The site on this Pedobacter helix-turn-helix domain-containing protein mixes acidic, basic and nonpolar side chains along a short stretch of helix and loop. An antibody Fv binding there has to cover the nonpolar patches while offering suitable partners to the charges beside them. All structures and outcomes described here were predicted computationally, and none came from an assay.

Target: MGEEMHYQLISERIRLKRIQLEITQEKMAAELKISISTYSKNEKNAKDIPLERFFHIAQLLDFPVEEIISQ

Starting Fv: VH: QVQLQESGPGLVKPSETLSLTCTVSGGSISRRSLSWIRQPPGKGLEWIGYILNGTRTYYNPSLKSRVTISVDTAKNQFSLNLNSVTAADTAVYYCARGTYKKKKKKGTIERKRVWGQGTPVTVSS VL: DIVMTQSPLSLPVTPGEPASMSCRSSQSLLDSDGINYLDWYLQKPGQSPQLLIYLGSYRASGVSDRFSGSGSGTNFTLKISRVEAEDVGVYYCMQIMQDPRTFGPGTKVDIK

Predicted structure:
Amino acid sequence: MGEEMHYQLISERIRLKRIQLEITQEKMAAELKISISTYSKNEKNAKDIPLERFFHIAQLLDFPVEEIISQ
Amino acid sequence: QVQLQESGPGLVKPSETLSLTCTVSGGSISRRSLSWIRQPPGKGLEWIGYILNGTRTYYNPSLKSRVTISVDTAKNQFSLNLNSVTAADTAVYYCARGTYKKKKKKGTIERKRVWGQGTPVTVSS
Amino acid sequence: DIVMTQSPLSLPVTPGEPASMSCRSSQSLLDSDGINYLDWYLQKPGQSPQLLIYLGSYRASGVSDRFSGSGSGTNFTLKISRVEAEDVGVYYCMQIMQDPRTFGPGTKVDIK
């Protein structure tokens, strides 16, 4: 799997888990203390998520990192 | 086929605490949105609150100082405590569980929310 | 709080005919992900609410294709293409865009 394809898969997993939990992007942004625009961009482009924020997102979603990044 | 069943006393005295339990069968409550909703007689629906991932709670501000929602993962149950009840808390109480199934098409989700049958609670002297 | 309104509050129907009802919100239910966080429920007499339409327009599993949801932002419509006697009850819209989650007052559908 190419690197760009893998980041797209990570983005999709985060998005789908968030929707499964009935959490809006607005609420994620508030919990992370970032703008809605920043969260929306990060969710679409997982390669651009700062590492500390990635772990914070995983924690908020109770989504084990190994499941998020697995191929 | 997930099923939810509310249980608890149908009659509670004013100033006491209303305690209800929702038992879930046929599916896990882990990593789910778990909600309580109520409906006063002859009236519409009122969201009480939900618990997310068994840890994060969100309560209706009109009730927030009186309400607690908790989870017992080992029993596959979640509960509602509403303190200091009055006649205004007389209602049918529903529990609900949000769930999504991944469809065979990659990237699509089917949303399903299952409600219990409801349990009537009367607050009376 | 997001205030939800529904019209009409009472909708007499004739079996076999179409029916339509609307739901409005005081704030947009369209999130930055392009999803409208609005659900429609039917509460039949003596029953708990059942999910009909989720996220504005998606039909829940097991729900007849006679039901369709449309709209975006602050304006949403539920349509029944051919009413059946079993469609009687109160239809609620519910927003899950913001906490507290709030319901509309309901549209009561009755046979004429």

Heavy- and light-chain residues carry the prefixes H: and L:, target residues carry none, and numbering is sequential along each chain. Each candidate was built from, and compared with, the current lead, initially the starting Fv.

## Candidate 1

H:R32T with L:S32D ranked far worse. In CDR-H1, H:R32 had only grazed Q20 and L21, and threonine grazed L21 alone. In CDR-L1, aspartate traded the serine's hydrogen bond to Q25 for bonds to S40 and K44. Neighbouring L:D31 lost its contact with T24 and its bond to the E26 backbone, suggesting that the loop had been displaced.

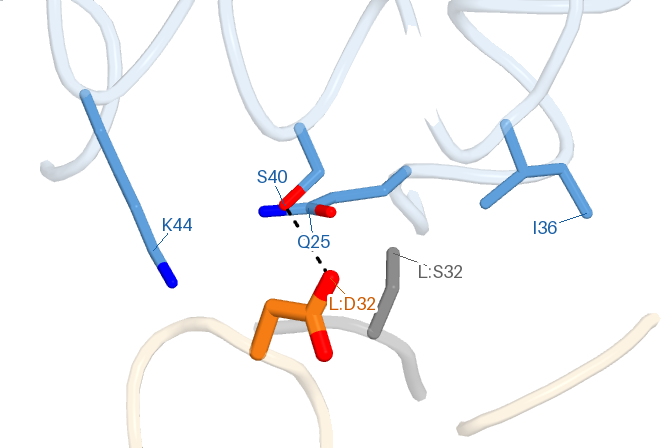
L:S32D with target Q25, I36, S40 and K44; close-ups show the old side chain in gray, the new in orange and target residues in blue. Dashes in these pictures mark polar contacts in a single prediction; the text follows the consensus of the predictions, so the two can differ.

## Candidate 2

H:R31Y and H:G107L gave a predicted loss. Tyrosine lay against D62, giving up the arginine's salt bridge to E67 and contact with P64. Leucine in CDR-H3 met E12 and L16 more fully than glycine had, but H:L52 lost L21. The added bulk apparently did not repay the lost contacts.

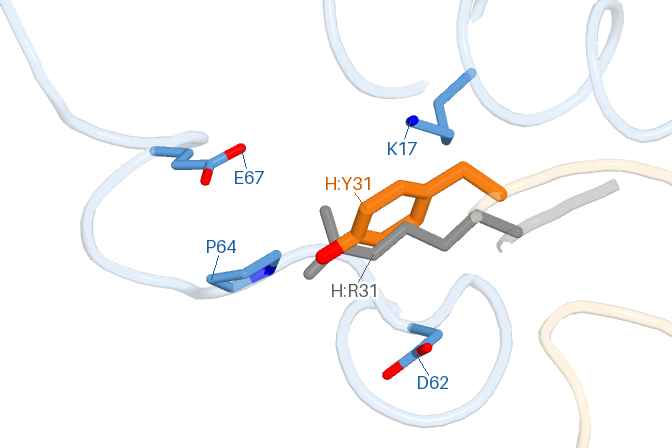
H:R31Y with target K17, D62, P64 and E67.

## Candidate 3

Computed binding went down with H:L52Y and H:R113N. In CDR-H2, leucine had spanned L21 and I23, whereas tyrosine reached only L21. The shorter, neutral asparagine in CDR-H3 gave up a salt bridge to E22. Either change could have been responsible, and a new hydrogen bond from H:N53 to D62 did not compensate.

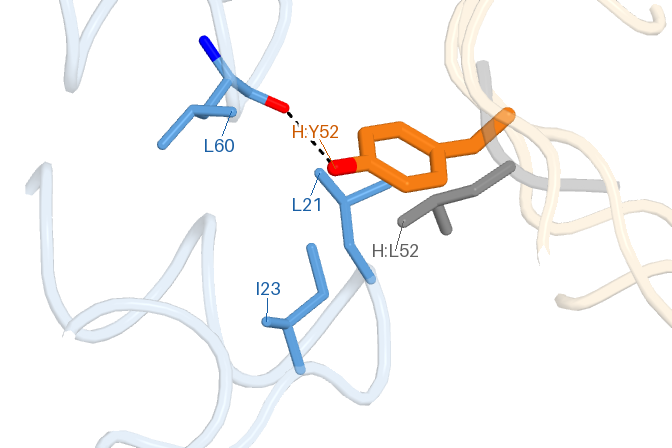
H:L52Y with target L21, I23 and L60.

## Candidate 4

H:S33D plus L:Y37I produced a large predicted loss, and the complex could not be modelled reliably. In the current lead, H:S33 hydrogen-bonded to E22, while L:Y37 bonded to R18 and rested against T24. Aspartate may have repelled E22, and isoleucine had no hydroxyl to offer R18.

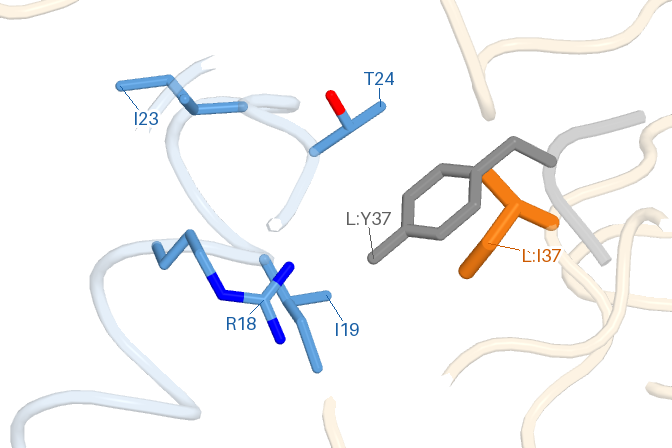
L:Y37I with target R18, I19, I23 and T24.

## Candidate 5

H:T99G with L:I35F ranked better and became the current lead. The CDR-H3 threonine had made no consistent target contact, while glycine lightly brushed Q20 and E22. In CDR-L1, phenylalanine took over the isoleucine's contact with I19. Removing a side chain may have let CDR-H3 settle closer, or the ring may have covered I19 better.

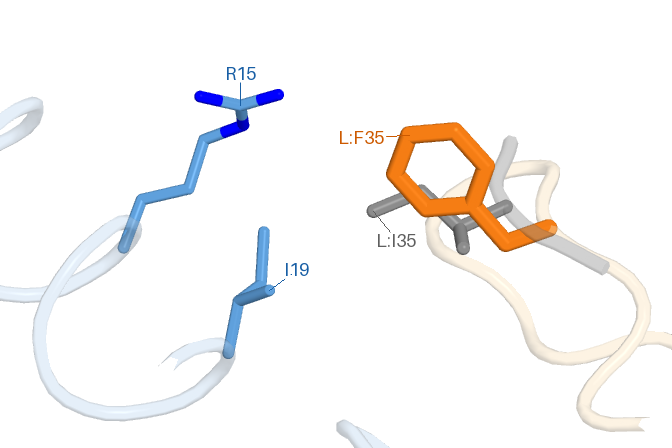
L:I35F with target R15 and I19.

## Candidate 6

The CDR-L3 edits L:I96T and L:R101H ranked lower. L:T96 remained as marginal to E22 and T24 as the isoleucine had been. Histidine, shorter than arginine and mostly uncharged, lost the salt bridge to E22, which was the likelier cost.

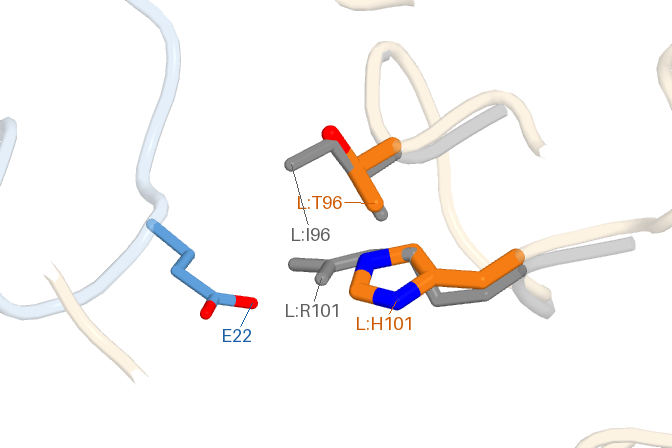
L:I96T and L:R101H with target E22.

## Candidate 7

With H:G98Y and L:D33S, computed binding fell sharply, and no dependable binding geometry emerged. L:D33 had formed a salt bridge with R18 and held Q25 through close contact and a backbone hydrogen bond. Serine removed that charge, while tyrosine may have crowded the space where H:G98 skirted Q20 and E22.

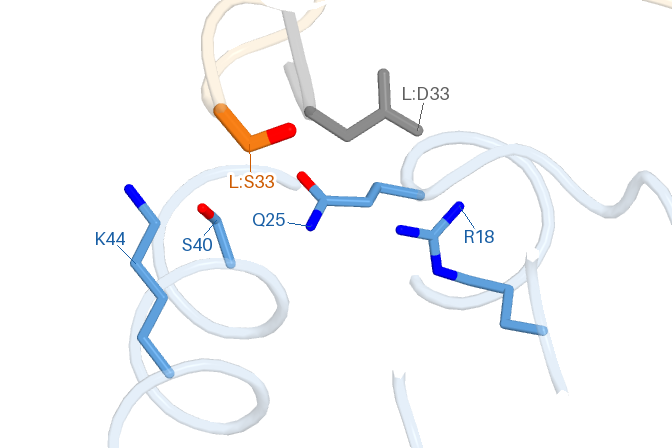
L:D33S with target R18, Q25, S40 and K44.

## Candidate 8

H:I109M and L:D31L ranked far lower, leaving the Fv's placement uncertain. H:I109 had been peripheral to I19, whereas L:D31 had nestled against T24 and Q25 and hydrogen-bonded to the backbone of Q25 and E26. Leucine's side chain could not accept such bonds, which probably mattered more than relieving the like-charge approach to E26.

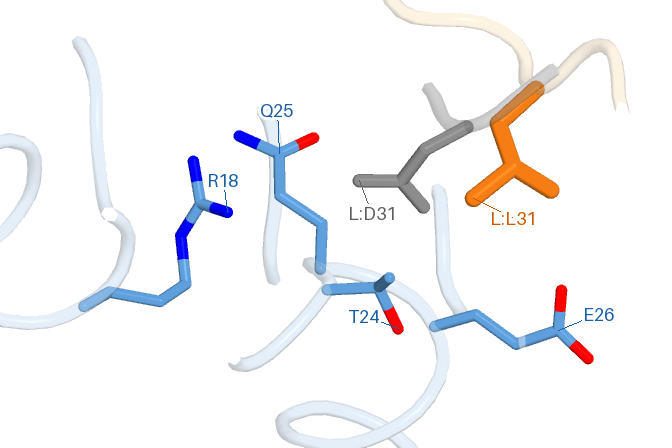
L:D31L, laid onto the earlier design's pose, with target R18, T24, Q25 and E26.

## Candidate 9

H:R31M with H:Y100F left the ranking essentially unchanged, and neither edit was kept. Methionine lay against K17, removing both the arginine's like-charge approach to that lysine and its salt bridge to E67, effects that may have cancelled. Phenylalanine kept I19 and added Q20, and H:I109 also met I19. The tyrosine hydroxyl appeared dispensable.

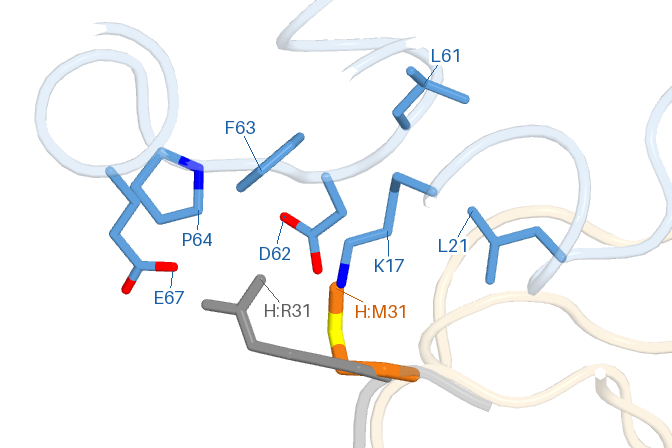
H:R31M with target K17, L21, D62, P64 and E67.

## Candidate 10

A predicted loss followed H:L52F and L:F35Y. Like tyrosine before it, H:F52 kept L21 but lost I23, hinting that a ring fitted poorly here. L:Y35 still contacted I19, although its hydroxyl may have been unwelcome beside that nonpolar residue.

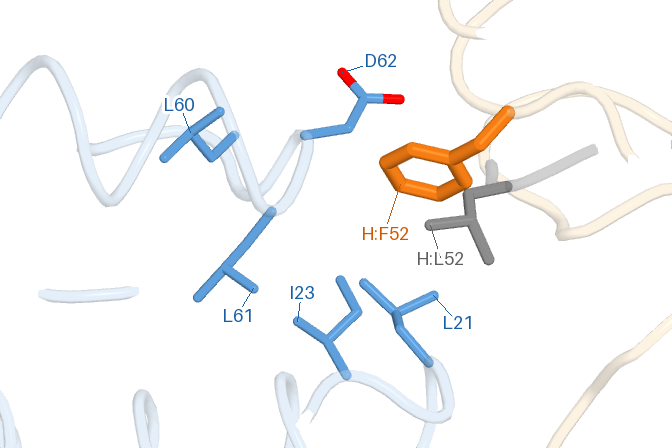
H:L52F with target L21, I23 and L60.

## Candidate 11

H:R32Y and H:S33F ranked worse. Tyrosine lost the arginine's faint contacts with Q20 and L21. Phenylalanine pressed against E22 in place of the serine's hydrogen bond, plausibly crowding the carboxylate without offering it a partner. H:I109 gained contact with I19, but the lead stood.

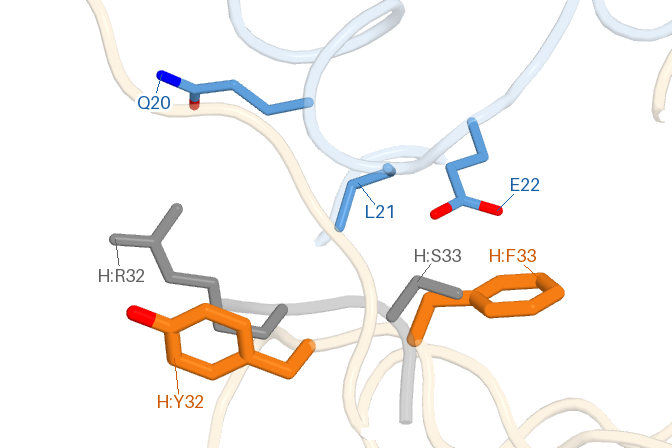
H:S33F and H:R32Y with target Q20, L21 and E22.

## Candidate 12

H:R31D with L:Y37R brought a predicted gain, and both edits were carried forward. Reversing the CDR-H1 charge sacrificed the bridge to E67 but turned repulsion from K17 into a salt bridge, and added a backbone hydrogen bond to Q20. L:R37 kept the tyrosine's contact with T24 while bringing a like charge near R18. However, L:D31 gained a salt bridge to R18, so either edit may have helped.

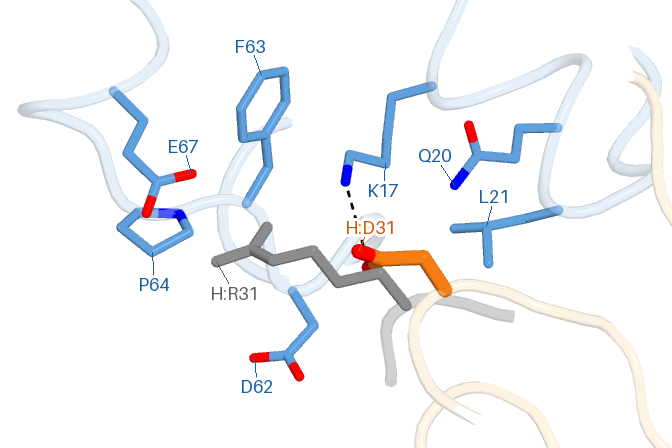
H:R31D with target K17, Q20, D62, P64 and E67.

## Candidate 13

Computed binding went up with H:S33P and H:L52I, making this the current lead. Proline gave up the hydrogen bond to E22 but lay against both L21 and E22. Isoleucine contacted L21, where leucine had by then touched only I23, and H:R56 took up I23. H:N53 bonded to D62, although H:D31 came near that acid and L:R37 left T24. Better coverage of L21 by compact side chains was a plausible explanation.

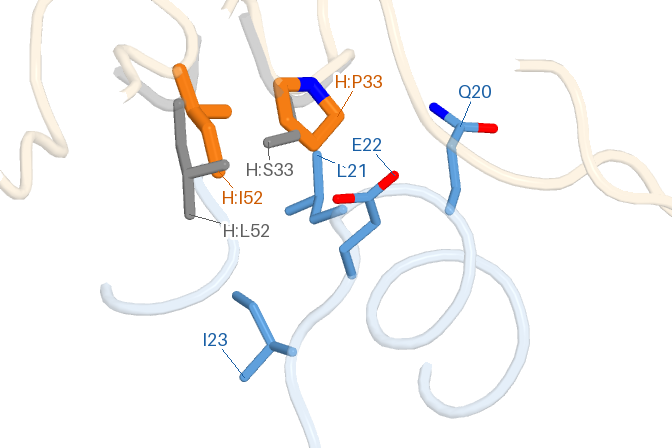
H:S33P and H:L52I with target Q20, L21, E22 and I23.

## Candidate 14

H:Y100S together with L:D33W ranked far worse and yielded no trustworthy model of the complex. Serine removed the ring that had covered I19 and E22. Tryptophan put a large neutral group where aspartate had paired with R18 and held Q25. Either could have undermined the interface.

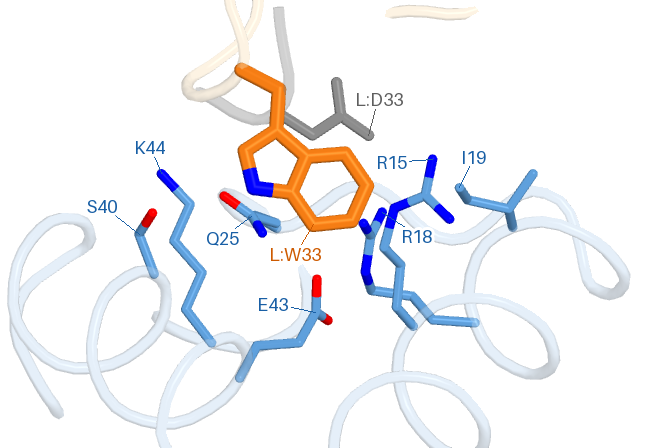
L:D33W, laid onto the earlier design's pose, with target R15, R18, I19 and Q25.

## Candidate 15

The predicted loss from H:I52L and H:Y100R was large. The restored leucine shifted from L21 to I23, while H:N53 lost its bond to D62 and H:R56 left I23. H:R100 kept I19 and made a backbone-to-backbone bond with Q20, but lost E22. New K27 contacts from H:Y58 and L:D99 did not offset this, suggesting that coverage of L21 and E22 mattered more.

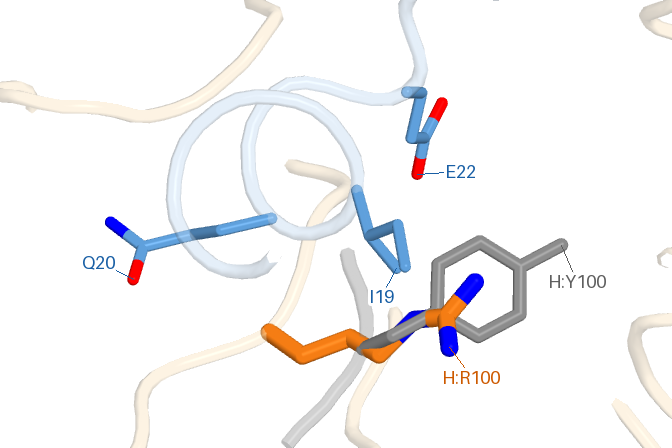
H:Y100R with target I19, Q20 and E22.

## Candidate 16

H:D31Q with H:R113Y ranked about level, and the current lead was retained. Glutamine replaced the K17 salt bridge with a hydrogen bond, kept the backbone bond to Q20 and removed the like charge near D62. Tyrosine gave up the arginine's bridge to E22, and L:I96 also lost contact there. Unless the edits offset each other, neither charge was essential.

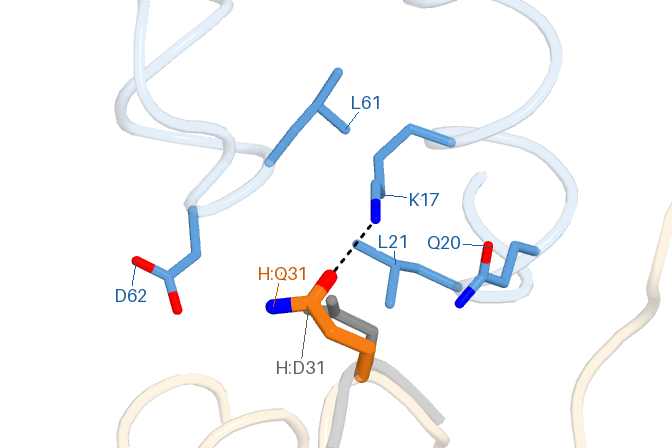
H:D31Q with target K17, Q20, L21 and D62.

## Candidate 17

H:P33V and H:R56S lowered computed binding, so neither was kept. Valine preserved the proline's contacts with L21 and E22, though L:I96 lost E22. In CDR-H2, serine no longer engaged the target, forfeiting the arginine's salt bridge to E31 and contact with I23. That probably outweighed relief of the like-charge approach to K27.

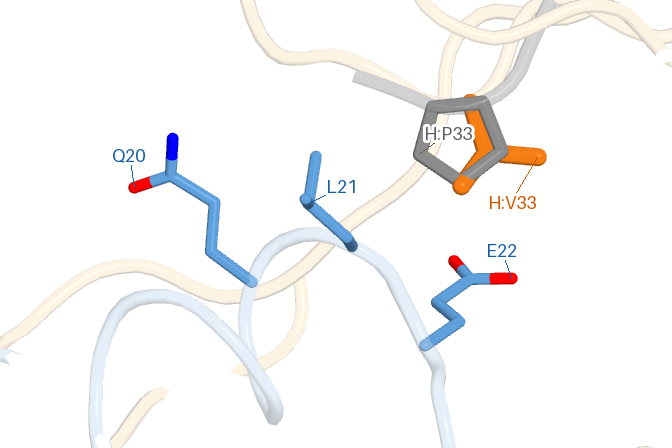
H:P33V with target Q20, L21 and E22.

## Final design

Candidate 13 was the best design overall. It ranked far better than the starting Fv, had a confidently predicted interface, and carried H:R31D, H:S33P, H:L52I, H:T99G, L:I35F and L:Y37R.

Final Fv: VH: QVQLQESGPGLVKPSETLSLTCTVSGGSISDRPLSWIRQPPGKGLEWIGYIINGTRTYYNPSLKSRVTISVDTAKNQFSLNLNSVTAADTAVYYCARGGYKKKKKKGTIERKRVWGQGTPVTVSS VL: DIVMTQSPLSLPVTPGEPASMSCRSSQSLLDSDGFNRLDWYLQKPGQSPQLLIYLGSYRASGVSDRFSGSGSGTNFTLKISRVEAEDVGVYYCMQIMQDPRTFGPGTKVDIK

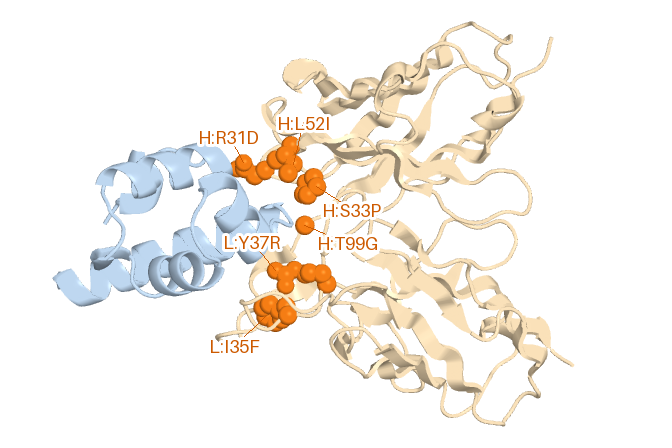
The final complex, with the target in pale blue, the binder in pale orange and side chains that differ from the start as orange spheres.

## What the predictions favor

Because edits came in pairs, these preferences are inferences. The predictions favor a binder centred on the loop residue E22, with salt bridges from L:R101, H:R111 and H:R113, the last apparently replaceable. Glycine at H:99 suits this region, forming a backbone hydrogen bond to E22 in the final model.

R18 and the T24–E26 stretch call for small polar side chains in CDR-L1: aspartates at L:31 and L:33, and serine at L:32. Every candidate that altered one of these ranked far worse.

For the nonpolar patches, the predictions favor compact residues against L21, namely H:P33 and H:I52, and an aromatic ring at H:100 over I19. L:F35 also met I19 when introduced, though that contact was absent from the final model. At the edges, they favor an acid or polar amide at H:31 facing K17, and arginine at H:56 reaching I23 and E31.

The changes to avoid are rings at H:33 or H:52, an acid at H:33 beside E22, loss of the H:100 ring, and removal of the CDR-L1 aspartates or L:R101.